Interviewer: The target is a helix-turn-helix transcriptional regulator from Cyanobacteriota.

Target sequence: MNTQAIQFNGVLLQGVVEGLMDGVLILNAQGELVHSNCYGRLLCAQLAVDKSKSNLVPKEIRRVCQAVLDSCELYPNQPIVIESEIITEPSTSFRIRAVKLTLDSFENPCILVTLENHDQYAESFAIAEVNKYDLTPREADVWLLRRADYSYQEIADELRITLNTVKKHLKNIYAKIKFYQLKQEFLEAN

Starting binder: NSSSRKLRELISYLKFVAKHVKELIRLFIKRVEKNGGKVSIESILNLIKYIAIYLKESIKIYIELQ

Computed backbone of the complex, before any changes:
Amino acid sequence: MNTQAIQFNGVLLQGVVEGLMDGVLILNAQGELVHSNCYGRLLCAQLAVDKSKSNLVPKEIRRVCQAVLDSCELYPNQPIVIESEIITEPSTSFRIRAVKLTLDSFENPCILVTLENHDQYAESFAIAEVNKYDLTPREADVWLLRRADYSYQEIADELRITLNTVKKHLKNIYAKIKFYQLKQEFLEAN
Amino acid sequence: NSSSRKLRELISYLKFVAKHVKELIRLFIKRVEKNGGKVSIESILNLIKYIAIYLKESIKIYIELQ
């Protein structure tokens, strides 16, 4: 297998992981990186403006982690989740969530950090589904809101249609999703 | 009226589902054409199986979203 083929497979796998998983970082109490997944490292590289090797974790993430540590000192027996948001481009934001971990194998507490590309990630994934399932424009509108956890009534209010019309679109959408799945299975079995 | 409207909605949904059944049949026929017109009983039964599964699931979706 040549070097180009290996790099292509790695890029393909990273693309799938970016579509399906959050970036994950684990920091120690000093704010130093202990563990990360591939997507977490890529997001850190994307957010970094400081070229110093001693400072691999962006300032924004370190600030949230310090807030978790400070809060845990004030409220030692409460589960504390600190959230923050970073806007890097006009239509792109990352949600940062940090929570204290106490692991049996670690002597000191760690901080679990997750990084979610909120706007670009959700929109890009939903657009792919619109094309994949051959959704009509109105079905796409309904589906985007449903994927964003809007209730049926909230979708109806947002799109200024009746609840019955929302249900009609969802029936068609779910049938299209099921058809796509069964079609792929049928083609593979033959 | 409400009963007439619900019947029309069901018929519309069944017409929509029928388009997907037609597509499965079209794909099967296309494969038979590529195979020189040769078709096995097993492949016909397999087509019928997937049509039945899709119809069953489509009706389930309709009932669940009433």
């Amino acid at each position: 297998m040549n070097t180009q083929a290996i790099q292509f497979n790695g890029v393909l796998l990273q693309g799938v992981v970016e579509g399906l998983m959050d970036g994950v970082l684990i920091l120690n109490a000093q704010g130093e990186l202990v563990h990360s997944n591939c997507y977490g490292r890529l997001l850190c590289a994307q957010l970094a403006v400081d070229k110093s090797k001693s400072n691999l974790v962006p300032k924004e993430i370190r600030r949230v982690c310090q807030a978790v540590l400070d809060s845990c000192e004030l409220y030692p027996n409460q589960p504390i989740v600190i959230e923050s948001e970073i806007i890097t481009e006009p239509s792109t934001s990352f949600r940062i969530r940090a929570v204290k971990l106490t692991l049996d194998s670690f002597e000191n507490p760690c901080i679990l950090v997750t990084l979610e590309n909120h706007d670009q990630y959700a929109e890009s994934f939903a657009i792919a589904e619109v094309n994949k399932y051959d959704l009509t424009p109105r079905e796409a509108d309904v589906w985007l809101l449903r994927r964003a956890d809007y209730s049926y009534q909230e979708i109806a209010d947002e799109l200024r249609i009746t609840l019955n019309t929302v249900k009609k679109h969802l029936k068609n959408i779910y049938a299209k999703i099921k058809f796509y799945q069964l079609k792929q299975e049928f083609l593979e079995a033959n | 009226n409400s009963s007439s409207r619900k019947l029309r909605e069901l018929i519309s949904y069944l017409k929509f589902v029928a388009k997907h059944v037609k597509e499965l049949i079209r794909l099967f026929i296309k494969r038979v054409e590529k195979n020189g017109g040769k078709v096995s009983i097993e492949s016909i039964l397999n087509l019928i199986k997937y049509i039945a599964i899709y119809l069953k699931e489509s009706i389930k979706i309709y009932i669940e979203l009433q």

Designer: However plausible they look, all the structures and binding effects here are computed, not measured.

Interviewer: Take the binder edits R5->E/F16->L/L65->F. R5 grazes the target's N164, F16 rests on N172, A175 and K176, and L65 sits against Y152, L170, K171 and Y174. Any predicted binding penalty?

Designer: None; it's a predicted bonus, and this becomes the template we edit next. F65 keeps leucine's partners and adds the target's K167, so its larger ring may cover that patch more fully. L16 gives up A175, which the binder's Y13 picks up, and E5 makes no lasting contact. No single edit can take the credit.

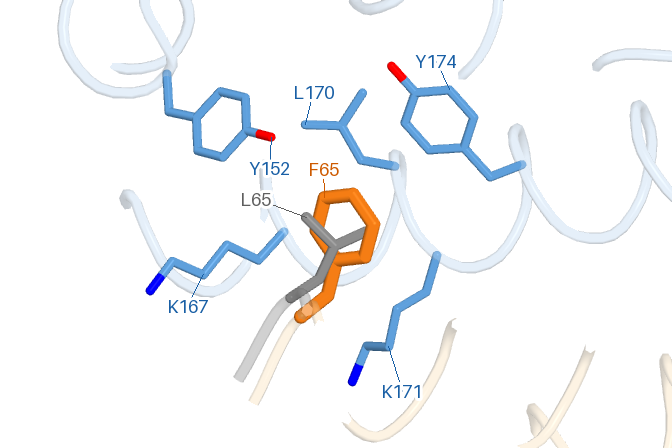
L65->F beside the target's Y152, K167, L170, K171 and Y174, with the old side chain gray, the new one orange and target residues blue. Only one of the repeated predictions is pictured each time, with dashes for its possible hydrogen bonds; the text goes by what most predictions agree on, which may be fewer bonds.

Interviewer: In E9->T/N46->L/Y54->E, E9 lies against the target's K168, N46 brushes F186 and A189, and Y54 covers K178, F179 and L182. Does the model make this binder less effective?

Designer: Yes, less effective, so the template stays. L46 settles against the target's F186, A189 and N190, but T9 only skims K168 and K171, and E54 retains just F179. The binder's E57 also loses the target's K178. Replacing a broad ring with a charge beside hydrophobic residues is a likely cost.

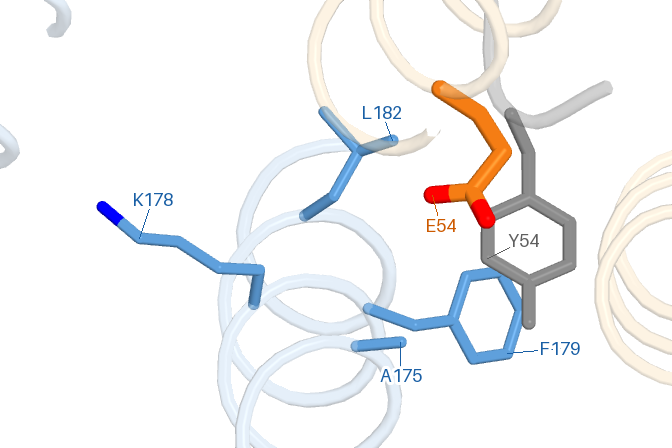
Y54->E with the target's A175, K178, F179 and L182.

Interviewer: Is L27->F/N46->Q/Y50->L expected to increase affinity? L27 touches the target's K183 and L187, N46 is at the edge of F186 and A189, and Y50 spans L182, E185 and F186.

Designer: No; a decrease is expected, and we keep the template. Q46 meets the target's F186 and hydrogen-bonds to N190, but F27 holds only K183 and L50 only F186. The binder's L24 and L47 both lose F186. Leucine probably lacks tyrosine's reach, loosening the cluster around that target ring.

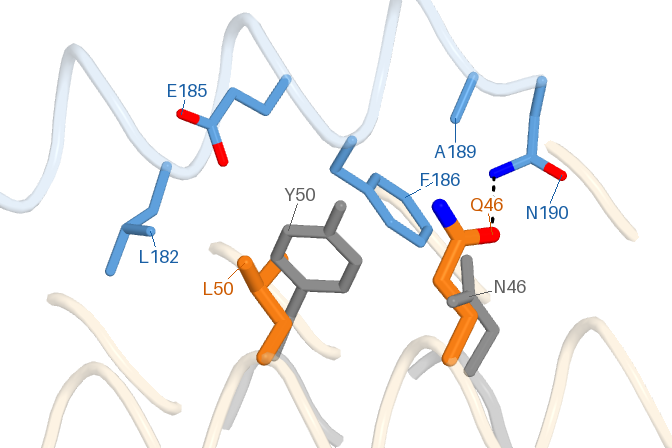
Y50->L and N46->Q with the target's L182, E185, F186, A189 and N190.

Interviewer: H20 packs against the target's K176 and F179, Y50 against L182, E185 and F186, and Y62 against K171. Predict the consequence of H20->I/Y50->L/Y62->F for target engagement.

Designer: Probably far weaker engagement, and the edits are dropped. The model finds no reliable placement for the binder, so there are no new contacts to read. Each edit removes a polar group and two remove a ring, which may matter on a surface mixing lysines with hydrophobic residues.

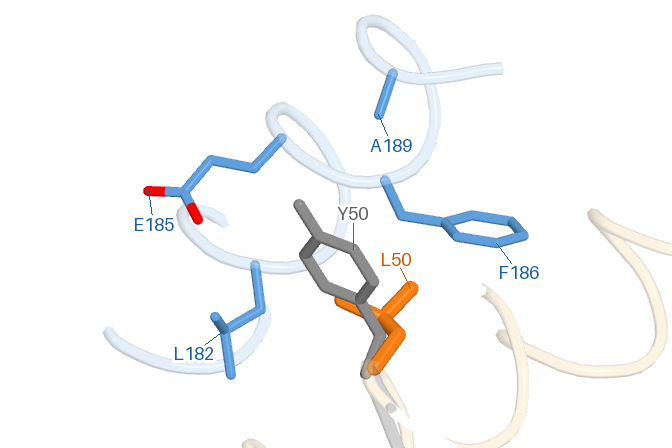
Y50->L, laid onto the template's pose, with the target's L182, E185, F186 and A189.

Interviewer: With L24->F/L47->Y/I53->Y, L24 starts on the target's F179 and F186, L47 on F186, and I53 on L182. Any penalty in the prediction?

Designer: Yes, a large one, so the template stands. F24 contacts the target's F179 and L182, and Y53 stays on L182. But Y47 hardly reaches F186, and the binder's F28 loses it, although L27 gains it. Three new rings together may crowd the space between the binder's helices.

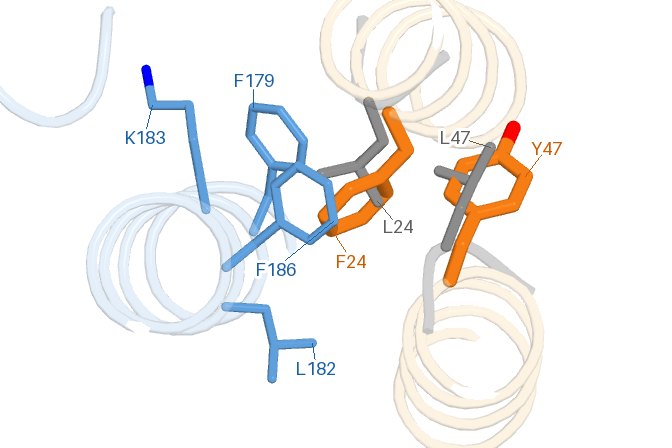
L24->F and L47->Y with the target's F179, L182, K183 and F186.

Interviewer: Does H20->D/N46->L/L47->F render the binder less effective in the model? H20 sits on the target's K176 and F179, N46 grazes F186 and A189, and L47 meets F186.

Designer: Yes, far less effective, and nothing carries forward. D20 keeps the target's F179 but loses K176 despite their opposite charges, perhaps because aspartate is too short. L46 only brushes A189. F47 still meets F186, so the contacts don't show whether that ring does harm.

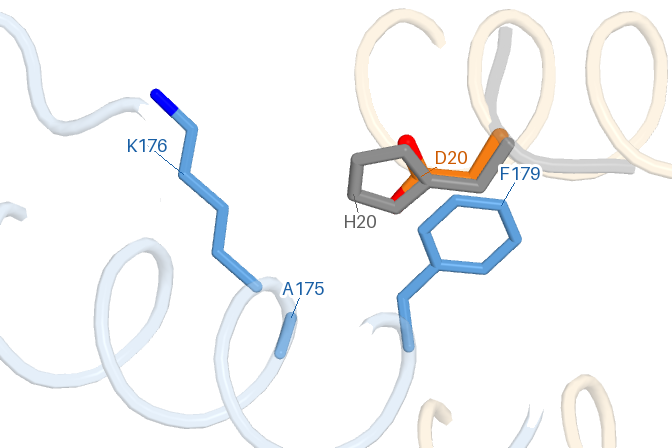
H20->D with the target's A175, K176 and F179.

Interviewer: L16 touches the target's N172 and K176, and F28 touches F186. R31 rests on N190 and hydrogen-bonds to the backbone of L187. Is L16->Y/F28->E/R31->T expected to raise affinity?

Designer: No; a large decrease is expected, with no dependable bound structure, so we stay with the template. Glutamate is a poor substitute for a ring beside the target's F186, and threonine is probably too short for arginine's hydrogen bond. The part Y16 plays can't be separated out.

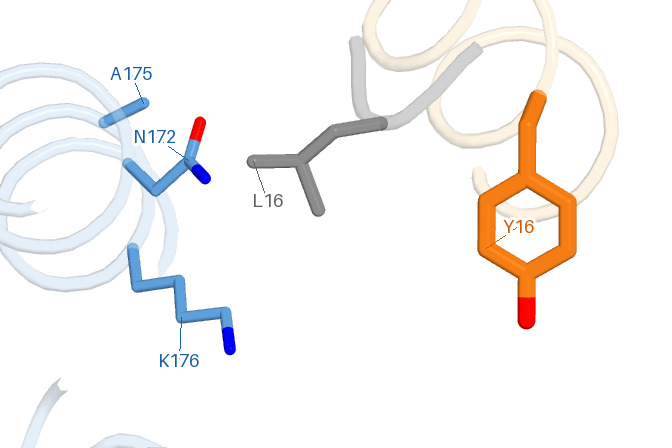
L16->Y, laid onto the template's pose, with the target's N172, A175 and K176.

Interviewer: Predict what L16->I/L24->M/L47->K does to engagement. L16 lies on the target's N172 and K176, L24 on F179 and F186, and L47 on F186.

Designer: Probably far weaker engagement, and the template is unchanged. Again the binder has no convincing placement. My main suspect is K47, which brings a charge into the hydrophobic cluster around the target's F186. Isoleucine also suits a helix less well than leucine does.

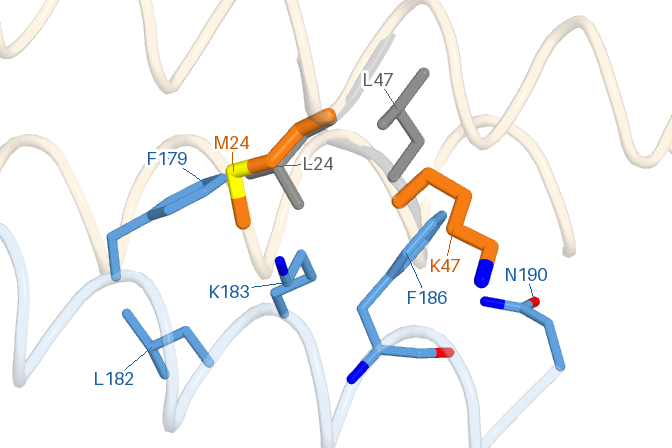
L24->M and L47->K, laid onto the template's pose, with the target's F179, L182, K183, F186 and N190.

Interviewer: In E9->D/Y62->Q/F65->D, E9 contacts the target's K168, Y62 contacts K171, and F65 covers Y152, K167, L170, K171 and Y174. Any predicted cost to binding?

Designer: Yes, a penalty, so these edits are set aside. D9 holds on to the target's K168, but Q62 only skims K171, and D65 is left with a glancing touch on K167. Even with lysines nearby, this patch seems to want a hydrophobic side chain more than a negative charge.

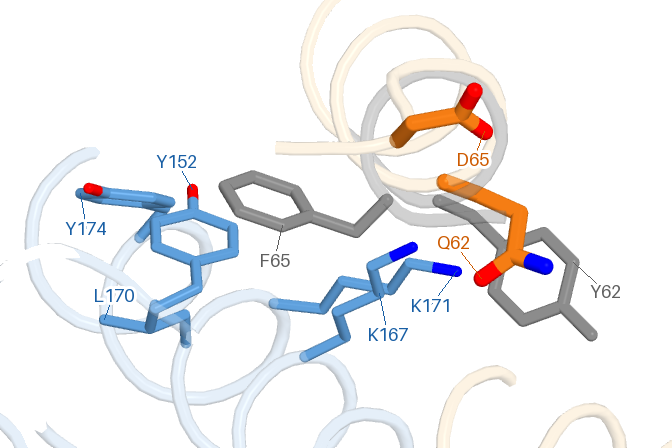
F65->D and Y62->Q with the target's Y152, K167, L170, K171 and Y174.

Interviewer: Is E9->D/H20->L/Y50->N predicted to make the binder less effective? E9 meets the target's K168, H20 meets K176 and F179, and Y50 meets L182, E185 and F186.

Designer: Yes, far less effective, with no trustworthy pose, and the template remains. D9 keeps its contact in the previous design, so I suspect the other two edits more. Both remove flat rings that lie against the target's phenylalanines.

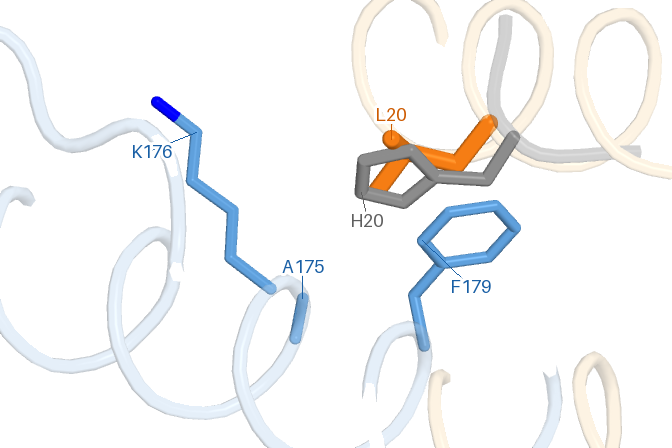
H20->L with the target's A175, K176 and F179.

Interviewer: Now K19->S/L24->F/F65->I. K19 grazes the target's D134, L24 touches F179 and F186, and F65 touches Y152, K167, L170, K171 and Y174. Is an increase in affinity expected?

Designer: Yes, an increase is expected, and this is the new template. F24 spans the target's F179, L182, K183 and F186. I65 loses only Y152, and S19 has no stable contact. The wider reach of F24 is a plausible reason. The same edit appears in a much poorer design alongside Y47 and Y53, so it may need smaller neighbors.

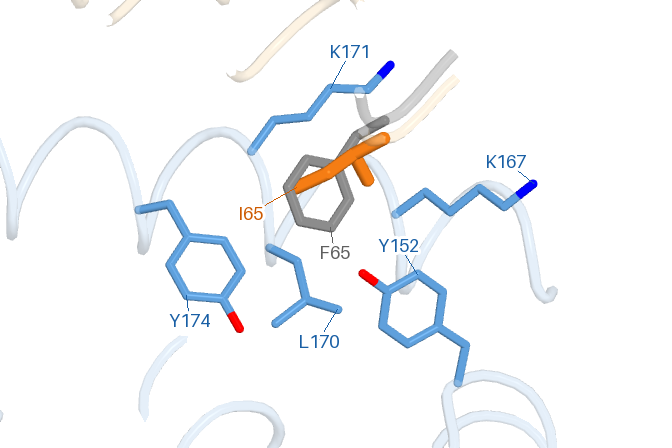
F65->I with the target's Y152, K167, L170, K171 and Y174.

Interviewer: Predict the effect of I41->L/N46->T/I65->L on engagement. I41 has no regular target contact, N46 brushes the target's F186 and A189, and I65 lies on K167, L170, K171 and Y174.

Designer: Probably stronger engagement, and it takes over as the template. T46 packs against the target's F186, though the binder's R31 loses a contact there. L65, the starting residue again, trades K167 for Y152, while L41 stays off the target. Threonine's compact shape may suit the edge of the F186 cluster, and both leucines may steady the helix.

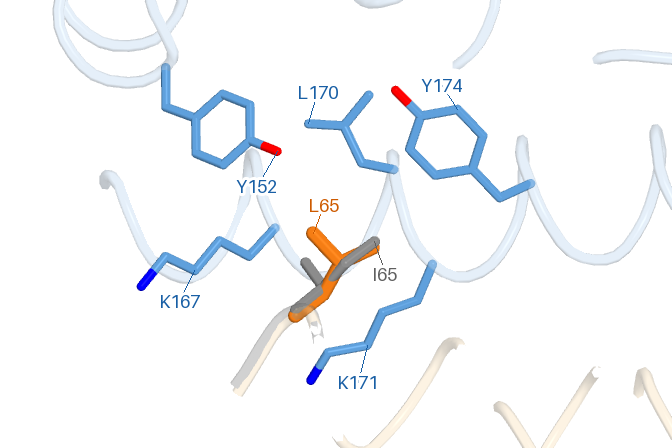
I65->L with the target's Y152, K167, L170, K171 and Y174.

Interviewer: L27 touches the target's K183 and L187, R31 bonds to the L187 backbone and rests on N190, and Y62 lies on K171. Any modelled penalty from L27->M/R31->A/Y62->I?

Designer: Yes, a heavy penalty, and the template is retained. M27 keeps its partners and adds the target's F186, but A31 and I62 both lose touch with the target, and the binder's F24 loses K183. Giving up a hold near each end of the interface probably outweighs methionine's gain.

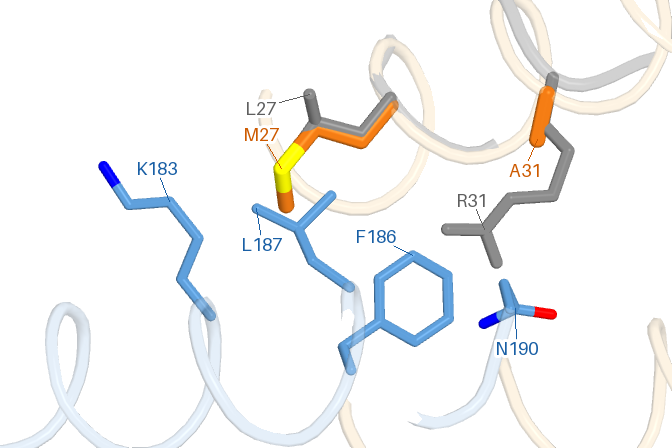
L27->M and R31->A with the target's K183, F186, L187 and N190.

Interviewer: Does F24->D/T46->Y/Y54->M leave the binder less effective, as computed? F24 covers the target's F179, L182, K183 and F186, T46 touches F186, and Y54 touches F179 and L182.

Designer: Yes, far less effective, so we don't adopt it. No credible complex emerges. Aspartate at 24 would bury a charge in the main hydrophobic patch, which seems the likeliest cause, though added bulk at 46 and the lost ring at 54 could contribute.

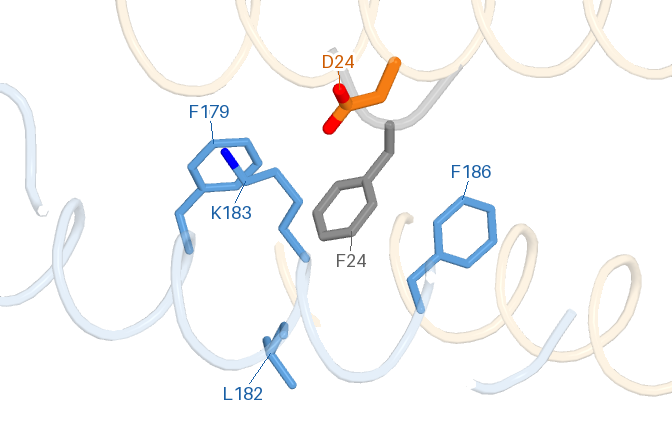
F24->D, laid onto the template's pose, with the target's F179, L182, K183 and F186.

Interviewer: In E9->D/K22->E/I53->L, E9 rests on the target's K168, K22 has no steady partner on the target, and I53 packs against L182. Is affinity expected to rise?

Designer: Yes, a rise is expected, and this becomes the template. The contacts don't explain it: D9 only grazes the target's K168, L53 only grazes L182, and E22 makes no lasting contact. A less positive binder might suit this lysine-rich site, but that is a guess.

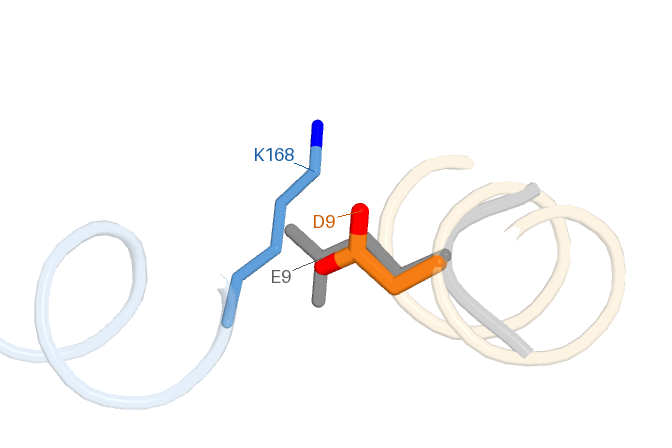
E9->D with the target's K168.

Interviewer: Which design is best overall?

Designer: That last one, predicted to bind far better than the start, with a confidently modelled interface. It carries R5->E/E9->D/F16->L/K19->S/K22->E/L24->F/I41->L/N46->T/I53->L.

Final binder: NSSSEKLRDLISYLKLVASHVEEFIRLFIKRVEKNGGKVSLESILTLIKYIALYLKESIKIYIELQ

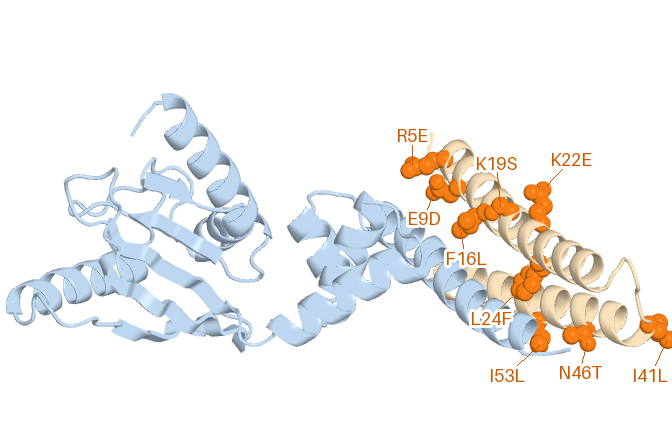
The whole final complex, with the target pale blue, the binder pale orange and side chains that differ from the start as orange spheres.

Interviewer: What does this target want from a binder?

Designer: The predictions favor two helices enclosing the target's F179, L182 and F186 with hydrophobic side chains. On the binder, that means rings at F24, F28, Y50 and Y54, leucines at 27 and 47, and a compact T46 at the edge. H20 lies across the target's K176 and F179, and the long R31 reaches the L187 backbone.

Around the target's K171 and Y174, they favor the binder's Y13, I61 and Y62, plus a hydrophobic residue at 65, where leucine, isoleucine and phenylalanine all appear in improved designs.

They disfavor charges at binder positions 24, 28, 47, 54 and 65, rings at 47, shortening R31, and replacing H20, Y50 or Y62. Since the edits always come in groups, these preferences are inferences, strongest where several different replacements point the same way.